# Mutating a minibinder against the toxin RelE

The target was RelE from Campylobacterota, the toxin of an addiction (toxin–antitoxin) module. Its binding site combined an N-terminal strand with a helical surface, where hydrophobic side chains lay among lysines and asparagines.

Target sequence: MKILYSGTFKKSAKKLSKHYKSFKKDLNLFITSLNDNPNQGTKLAQGLYKVRIKNSDNNKGKSAGYRIITYSIIEDEIFLVDIYSKSEMENISDVAIDMIVYEYKKG

The starting binder had 73 residues and met this site with two helices and a C-terminal tail.

Starting sequence: SKEEEERLRREQQTAQIASQAVLKKIRAVQAEIGGAAPGSPEVQALEARLAVLRAEMLPLPLKYIDIMLRSPQ

In silico complex, binder last:
């Protein structure tokens, strides 16, 4: 599985890694799972998914964990659009997602 | 610095290439298991090889993530 990520995803991931000691381990479990299940989570649009990931530092389970937005049109390739903690943000804007995906497709 | 960014990018690419190579081997072993009788000694040997390959895979995504978190910008 070829993994790519947006600048927004990297910035968000860096912020989360400073707040949650388990972040790298939890993200690694998710990325490893993509090799067996590349199209997991709730479909938002063609190729676009929202995945719920447990935050191991959080006692509230997956409902209060992380959300990862993925984009997958090409077989064996996943683009990580953004990530956020549900306890810090309710939802990411559709416009923000669309802009990130547009820039990925253009370049 | 520019030299450090290029080095980290090359290291990240190397980790991704290694991960894809191990994944190819995992998929080949899984296909052999699918073609063999369940519970046979042949399947047991293939499952042991799969466990070794999964152990080889485990650190590679961690390295990719670690480089992402450490890289500037």
């Amino acid at each position: 599985m070829k993994i790519l990520y947006s600048g927004t995803f990297k910035k968000s991931a860096k912020k989360l890694s400073k707040h949650y000691k388990s972040f790298k381990k939890d993200l690694n479990l998710f990325i490893t799972s993509l090799n067996d299940n590349p199209n997991q989570g709730t479909k938002l649009a063609q190729g676009l998914y929202k995945v719920r990931i447990k935050n191991s530092d959080n006692n509230k389970g997956k409902s209060a964990g992380y959300r990862i937005i993925t984009y997958s049109i090409i077989e064996d390739e996943i683009f990580l659009v953004d990530i956020y903690s549900k306890s810090e943000m309710e939802n990411i804007s559709d416009v923000a997602i669309d802009m990130i995906v547009y820039e990925y497709k253009k370049g | 610095s520019k030299e450090e960014e290029e080095r980290l990018r090359r290291e990240q690419q190397t980790a991704q290439i290694a991960s894809q190579a191990v994944l190819k081997k995992i998929r080949a072993v899984q296909a052999e298991i699918g073609g063999a009788a369940p519970g046979s000694p042949e399947v047991q040997a293939l499952e042991a090889r799969l466990a070794v390959l999964r152990a080889e895979m485990l650190p590679l995504p961690l390295k990719y993530i670690d480089i992402m978190l450490r890289s500037p910008q």

All structures and binding effects here came from computation rather than experiment. Each step mutated the parent, meaning the best design up to that point.

## Step 1: I65A

Binder I65, in helix 2, packed against target K24, L27, N28 and I31. Introducing I65A sharply decreased predicted affinity, and no reliable pose emerged. Alanine was probably too small to fill that largely hydrophobic patch in this binding arrangement.

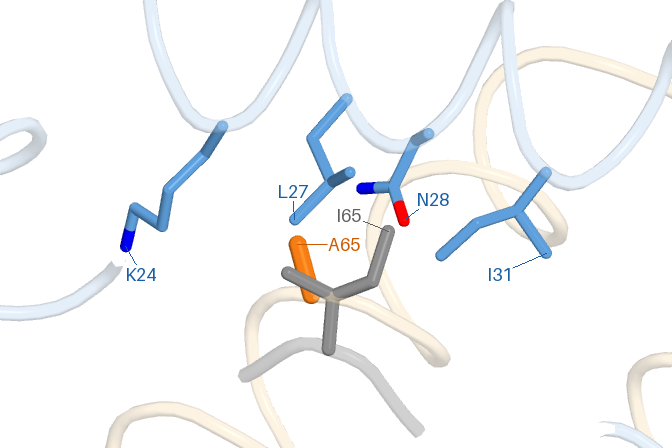
I65A beside target K24, L27, N28 and I31, with the old side chain gray, the new one orange and target residues blue. These views use one predicted model apiece and draw its polar contacts as dashes; the text follows the consensus of the predictions, so the two can differ.

## Step 2: Q16F+E32A+I65A+P72D

Besides I65, this step replaced helix 1's Q16, which touched target K2 and hydrogen-bonded to the I3 backbone; E32, which had no lasting contact; and the tail's P72, whose backbone bonded to target K10. Relative to the parent, the variant was a much poorer predicted binder, with no dependable pose. I65A alone could account for that, so the other mutations could not be judged.

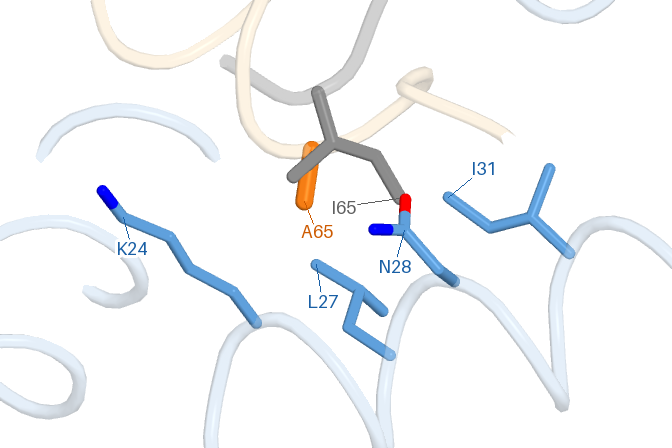
I65A with target K24, L27, N28 and I31.

## Step 3: S71G

Tail residue S71 hydrogen-bonded to target K10 through its side chain and to K14 through its backbone. Predicted affinity worsened. Glycine reached both lysines through its backbone, but binder M68 lost its packing on K10. A more flexible tail may have cost more to hold in place.

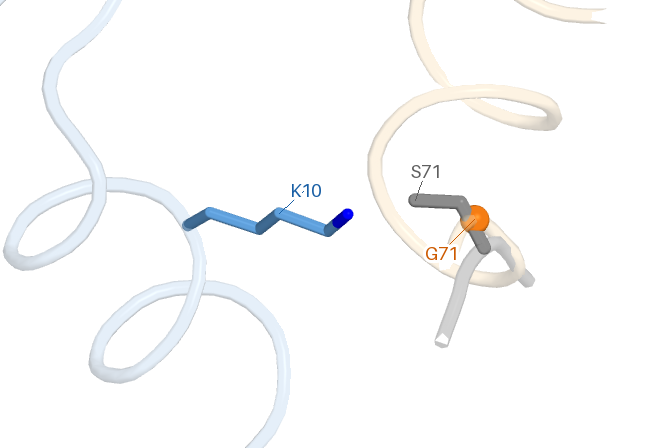
S71G with target K10.

## Step 4: P61N

P61, in helix 2, only grazed target N28, I31 and T32. Introducing P61N increased predicted affinity, and the variant became the parent. Asparagine packed on target I31 and hydrogen-bonded to T32, while binder L58 gained contacts with N28 and T32. A small polar side chain apparently suited this partly polar surface, and removing proline may also have relaxed the helix.

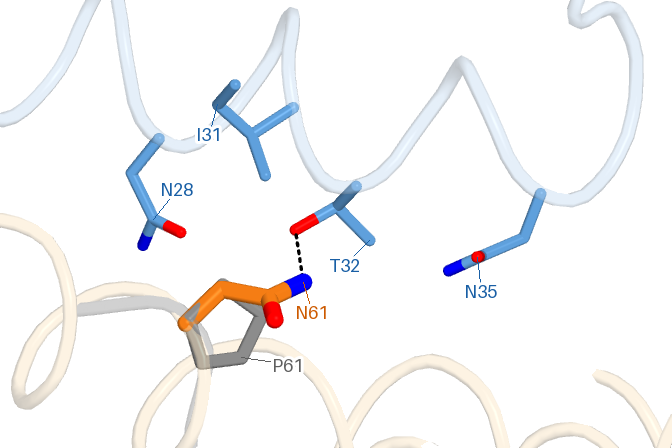
P61N with target N28, I31, T32 and N35.

## Step 5: Q30N+L58H+Y64R+L69I

Binder Q30 hydrogen-bonded to target D36, and L58 contacted N28 and T32. Y64 lay on target I3 and Y5, bonding to the I3 backbone, while L69 nestled among A13, K14, S17 and K24. The variant was predicted to bind far more poorly than the parent and had no convincing pose. Altering several packing residues together probably overwhelmed the interface.

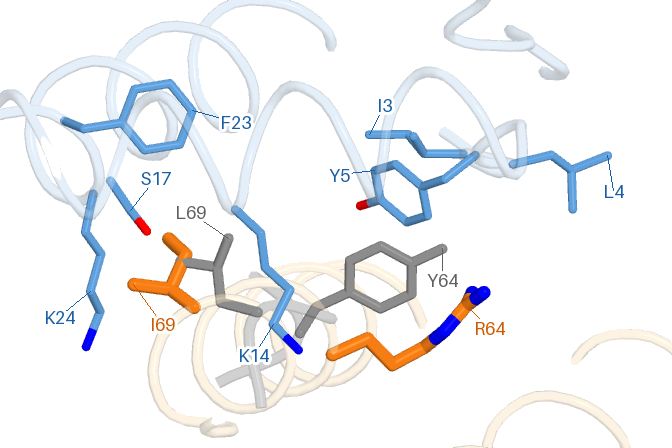
L69I and Y64R with target I3, Y5, K14, S17, F23 and K24.

## Step 6: L23A+R54W+M57F+S71P

Binder L23 packed on target M1 and N35, R54 formed a salt bridge with D36, M57 brushed T32 and N35, and the S71 backbone bonded to K14. Predicted affinity worsened greatly. With no trustworthy pose, the cause stayed uncertain, though tryptophan could not have preserved the salt bridge.

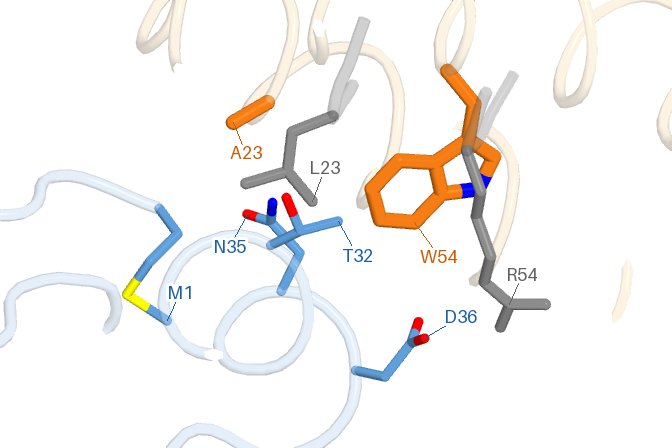
R54W and L23A with target M1, T32, N35 and D36.

## Step 7: L23K+R54Q+I65L+D66S

Binder L23 and R54 met the target around M1, N35 and D36, I65 covered the L27–I31 patch, and D66 formed a salt bridge with K24. Introducing these mutations greatly decreased predicted affinity. The pose shifted: the new lysine paired with target E77, glutamine bonded to D76, leucine packed on Y5 and L27, and serine bonded to K24. These contacts apparently failed to offset the losses, which included binder Q12's hold on target Y5.

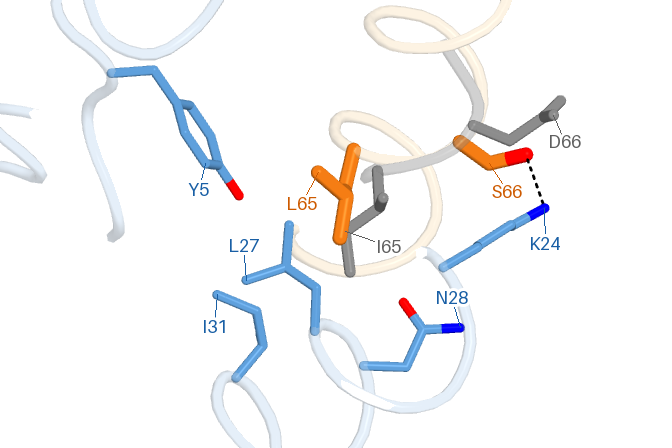
I65L and D66S with target Y5, K24, L27, N28 and I31.

## Step 8: L69R

Binder L69, late in helix 2, sat against target A13, K14, S17 and K24. Relative to the parent, L69R made a far poorer predicted binder, and no pose could be assigned with confidence. Leucine can pack on the hydrocarbon stems of lysines, whereas arginine probably brought excess bulk and a repelling charge between them.

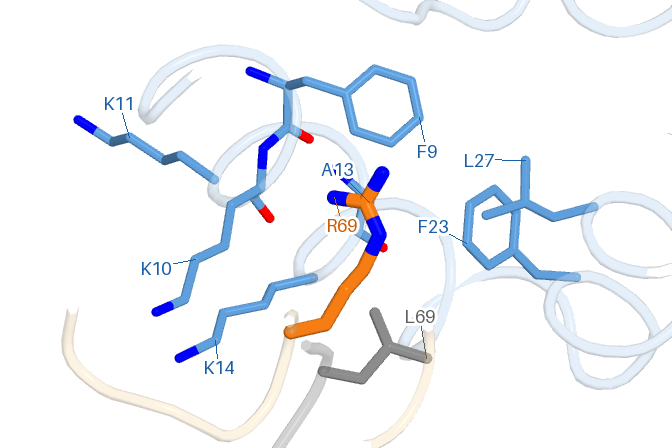
L69R laid onto the parent's pose, with target F9, K10, A13, K14, F23 and L27.

## Step 9: Q30Y+L58S+S71K+Q73D

Binder Q30 bonded to target D36, L58 contacted N28 and T32, S71 held K14 through its backbone, and Q73 skimmed K10, K11 and K14. Predicted affinity worsened sharply. Yet tyrosine kept the bond to target D36, serine bonded to N28, lysine kept the backbone bond, and aspartate paired with K14. Lost packing on target T32, Y5 and K2 may have outweighed these exposed polar contacts, which must compete with water.

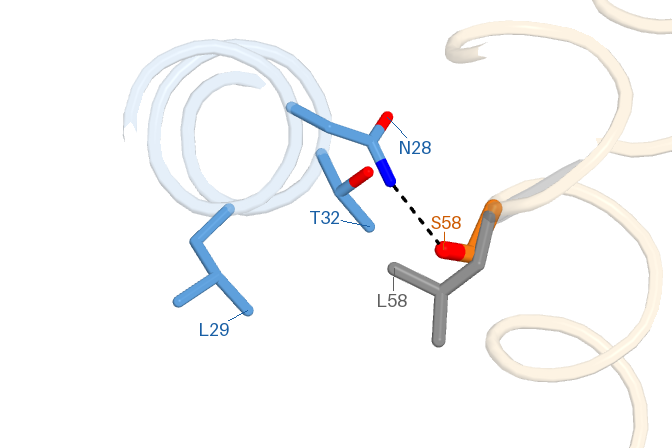
L58S with target N28, L29 and T32.

## Step 10: L23K+L58I+Y64Q+I65V

These binder residues all supplied packing: L23 on target M1 and N35, L58 on T32, Y64 on I3 and Y5, and I65 around L27 and I31. Replacing them decreased predicted affinity. In a shifted pose, lysine paired with target E77 and isoleucine touched T32 and N35, but glutamine hardly reached I3 or Y5, and valine retained only L27 and I31. Thinner hydrophobic coverage was a plausible cause.

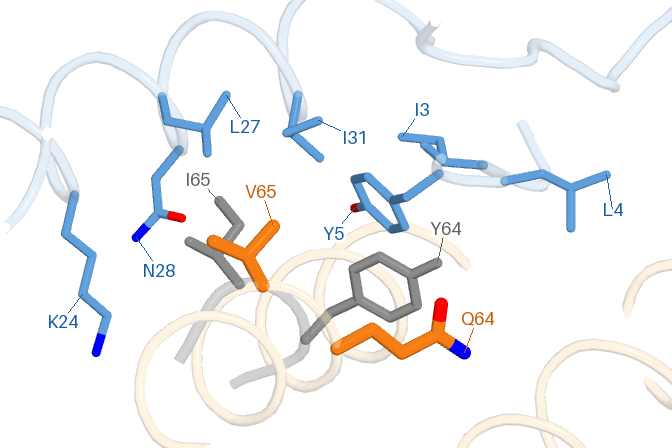
I65V and Y64Q with target I3, Y5, K24, L27, N28 and I31.

## Step 11: I65N+L69Q+S71E+Q73W

Binder I65 and L69 packed on the target's helices, while S71 and Q73 lay by K14. The variant was a poorer predicted binder than the parent, and the pose moved. Asparagine touched target L27 and I31 and bonded to N28, glutamine met F23 and K24, and the tail gained nothing. Setting polar amides against hydrophobic surface was probably costly.

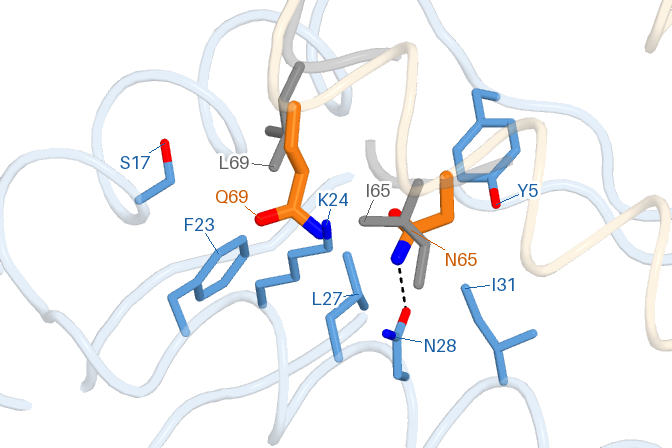
L69Q and I65N with target S17, F23, K24, L27, N28 and I31.

## Step 12: D66S

Binder D66, in helix 2, formed a salt bridge with target K24. Predicted affinity was roughly maintained, and the parent was kept. Serine scarcely touched the lysine, suggesting that the salt bridge had contributed little.

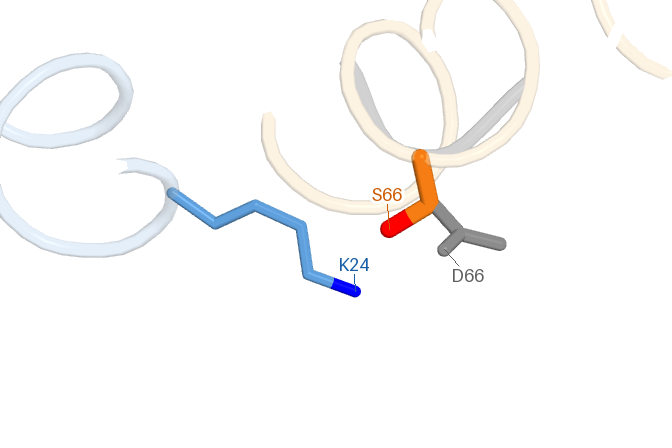
D66S with target K24.

## Step 13: Y64R

Binder Y64 covered target I3 and Y5 and hydrogen-bonded to the I3 backbone. Introducing Y64R decreased predicted affinity. Arginine still packed on target I3 and bonded to the M1 backbone, but it left Y5, as did binder Q12. A flat aromatic ring probably fitted the strand better than a flexible, charged chain.

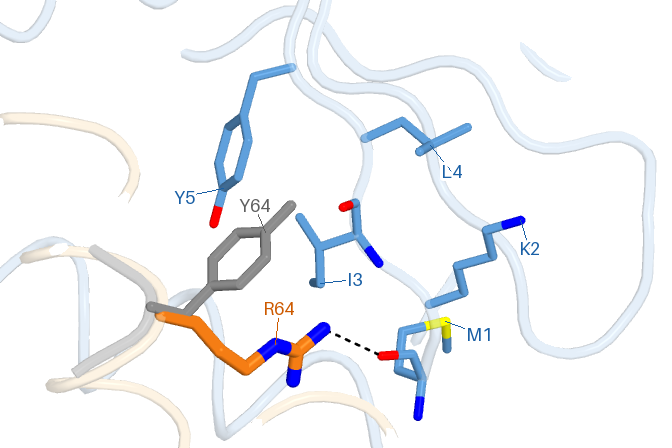
Y64R with target M1, K2, I3, L4 and Y5.

## Step 14: Q16F

Binder Q16 packed on target K2 and hydrogen-bonded to the I3 backbone. Relative to the parent, Q16F made a better predicted binder, and it was carried forward. Phenylalanine packed on target K2 and L4, and the pose shifted, bringing binder S19 and L23 onto K2. Burying nonpolar surface on the strand seemingly outweighed the lost hydrogen bond. Binder Q12 left target Y5 here too, so that contact was evidently dispensable in this pose.

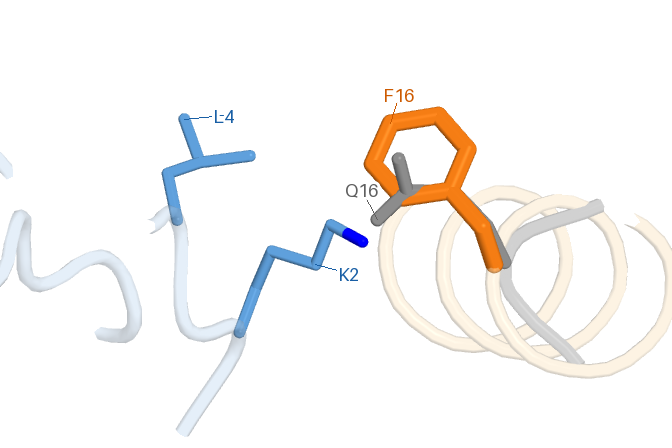
Q16F with target K2 and L4, the old binder laid onto the new pose.

## Step 15: V29L+A55K+I65A+I67A

Binder V29, A55 and I67 had no persistent target contacts, and I65 now packed on target Y5 and L27. Predicted affinity improved, making this variant the parent. A65 only grazed target Y5, L27 and I31, and the other new residues stayed clear, so contacts did not explain the gain and no mutation could be singled out. The shifted pose may have relied less on I65 than the starting pose had.

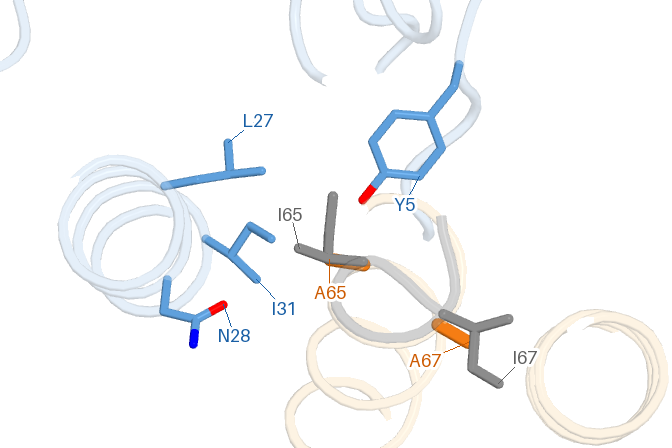
I65A and I67A with target Y5, L27, N28 and I31.

## Step 16: A18G+S19I+Q30E+D66S

Binder A18 made no steady contact, S19 touched and hydrogen-bonded to target K2, Q30 now bonded to E75 and D76, and D66 paired with K24. Introducing these mutations decreased predicted affinity. Isoleucine still packed on target K2 and serine bonded to K24, but glutamate placed a negative charge beside E75 and D76. Repulsion was a likely cause, although glycine could also have weakened helix 1.

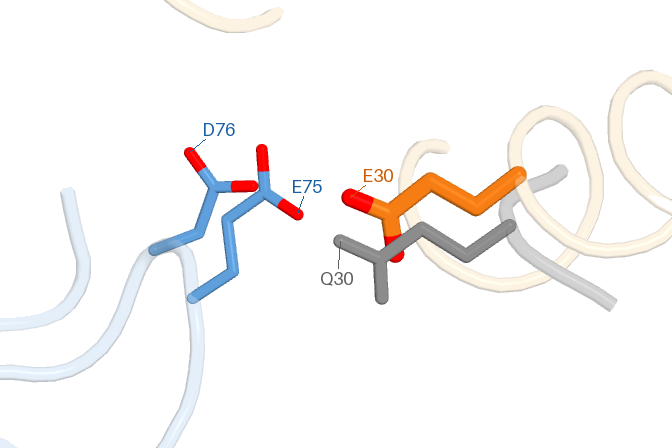
Q30E with target E75 and D76.

## Step 17: S19I+V22T+K24R+A31K

Of these helix 1 residues, only S19 consistently met the target, at K2. The variant was predicted to bind about as well as the parent, which was retained. Isoleucine kept the packing on target K2 without the hydrogen bond, and the other new residues made no lasting contact. That bond thus seemed inessential.

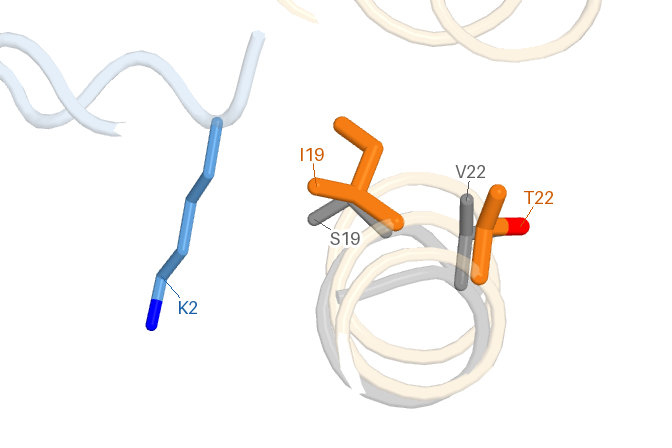
S19I and V22T with target K2.

## What RelE asks of a binder

The best design came from step 15. It carried Q16F+V29L+A55K+P61N+I65A+I67A, had a confidently modelled interface, and was predicted to bind far better than the start.

Final sequence: SKEEEERLRREQQTAFIASQAVLKKIRALQAEIGGAAPGSPEVQALEARLAVLRKEMLPLNLKYADAMLRSPQ

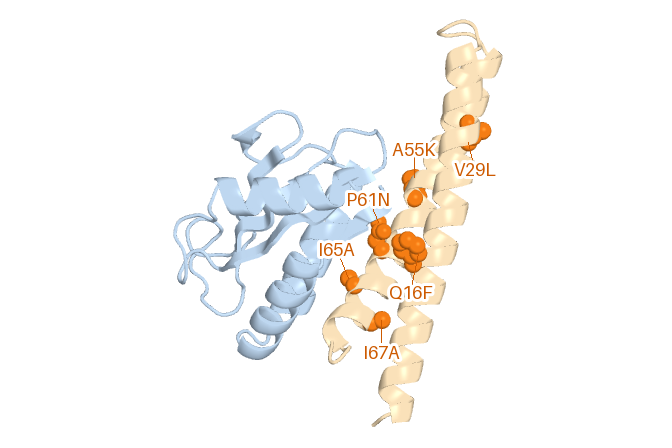
The final complex, with the target pale blue, the binder pale orange and side chains that differ from the start as orange spheres.

The predictions favored nonpolar packing on the target's N-terminal strand: an aromatic ring at binder position 16 against K2, supported by L23, and tyrosine at 64 against Y5. At 61 they preferred asparagine, which ended up packing on target I3 and bonding to the M1 backbone. On the target's helices they favored leucine at binder position 69, finally against A13, F23, K24 and L27, with L58, L62 and M68 extending the hydrophobic face. Position 65 depended on context: the starting pose needed more than alanine, but the final design tolerated it.

The final pose also met the target's acidic E75, D76 and E77 with binder R27, Q30 and R54, suggesting positive charges or hydrogen-bond donors there. The salt bridge at binder position 66 and the hydrogen bond at 19 appeared optional. The predictions argued against arginine at 64 or 69, glycine at 71 and, less certainly, a negative charge at 30 or trading hydrophobic packing for exposed polar contacts.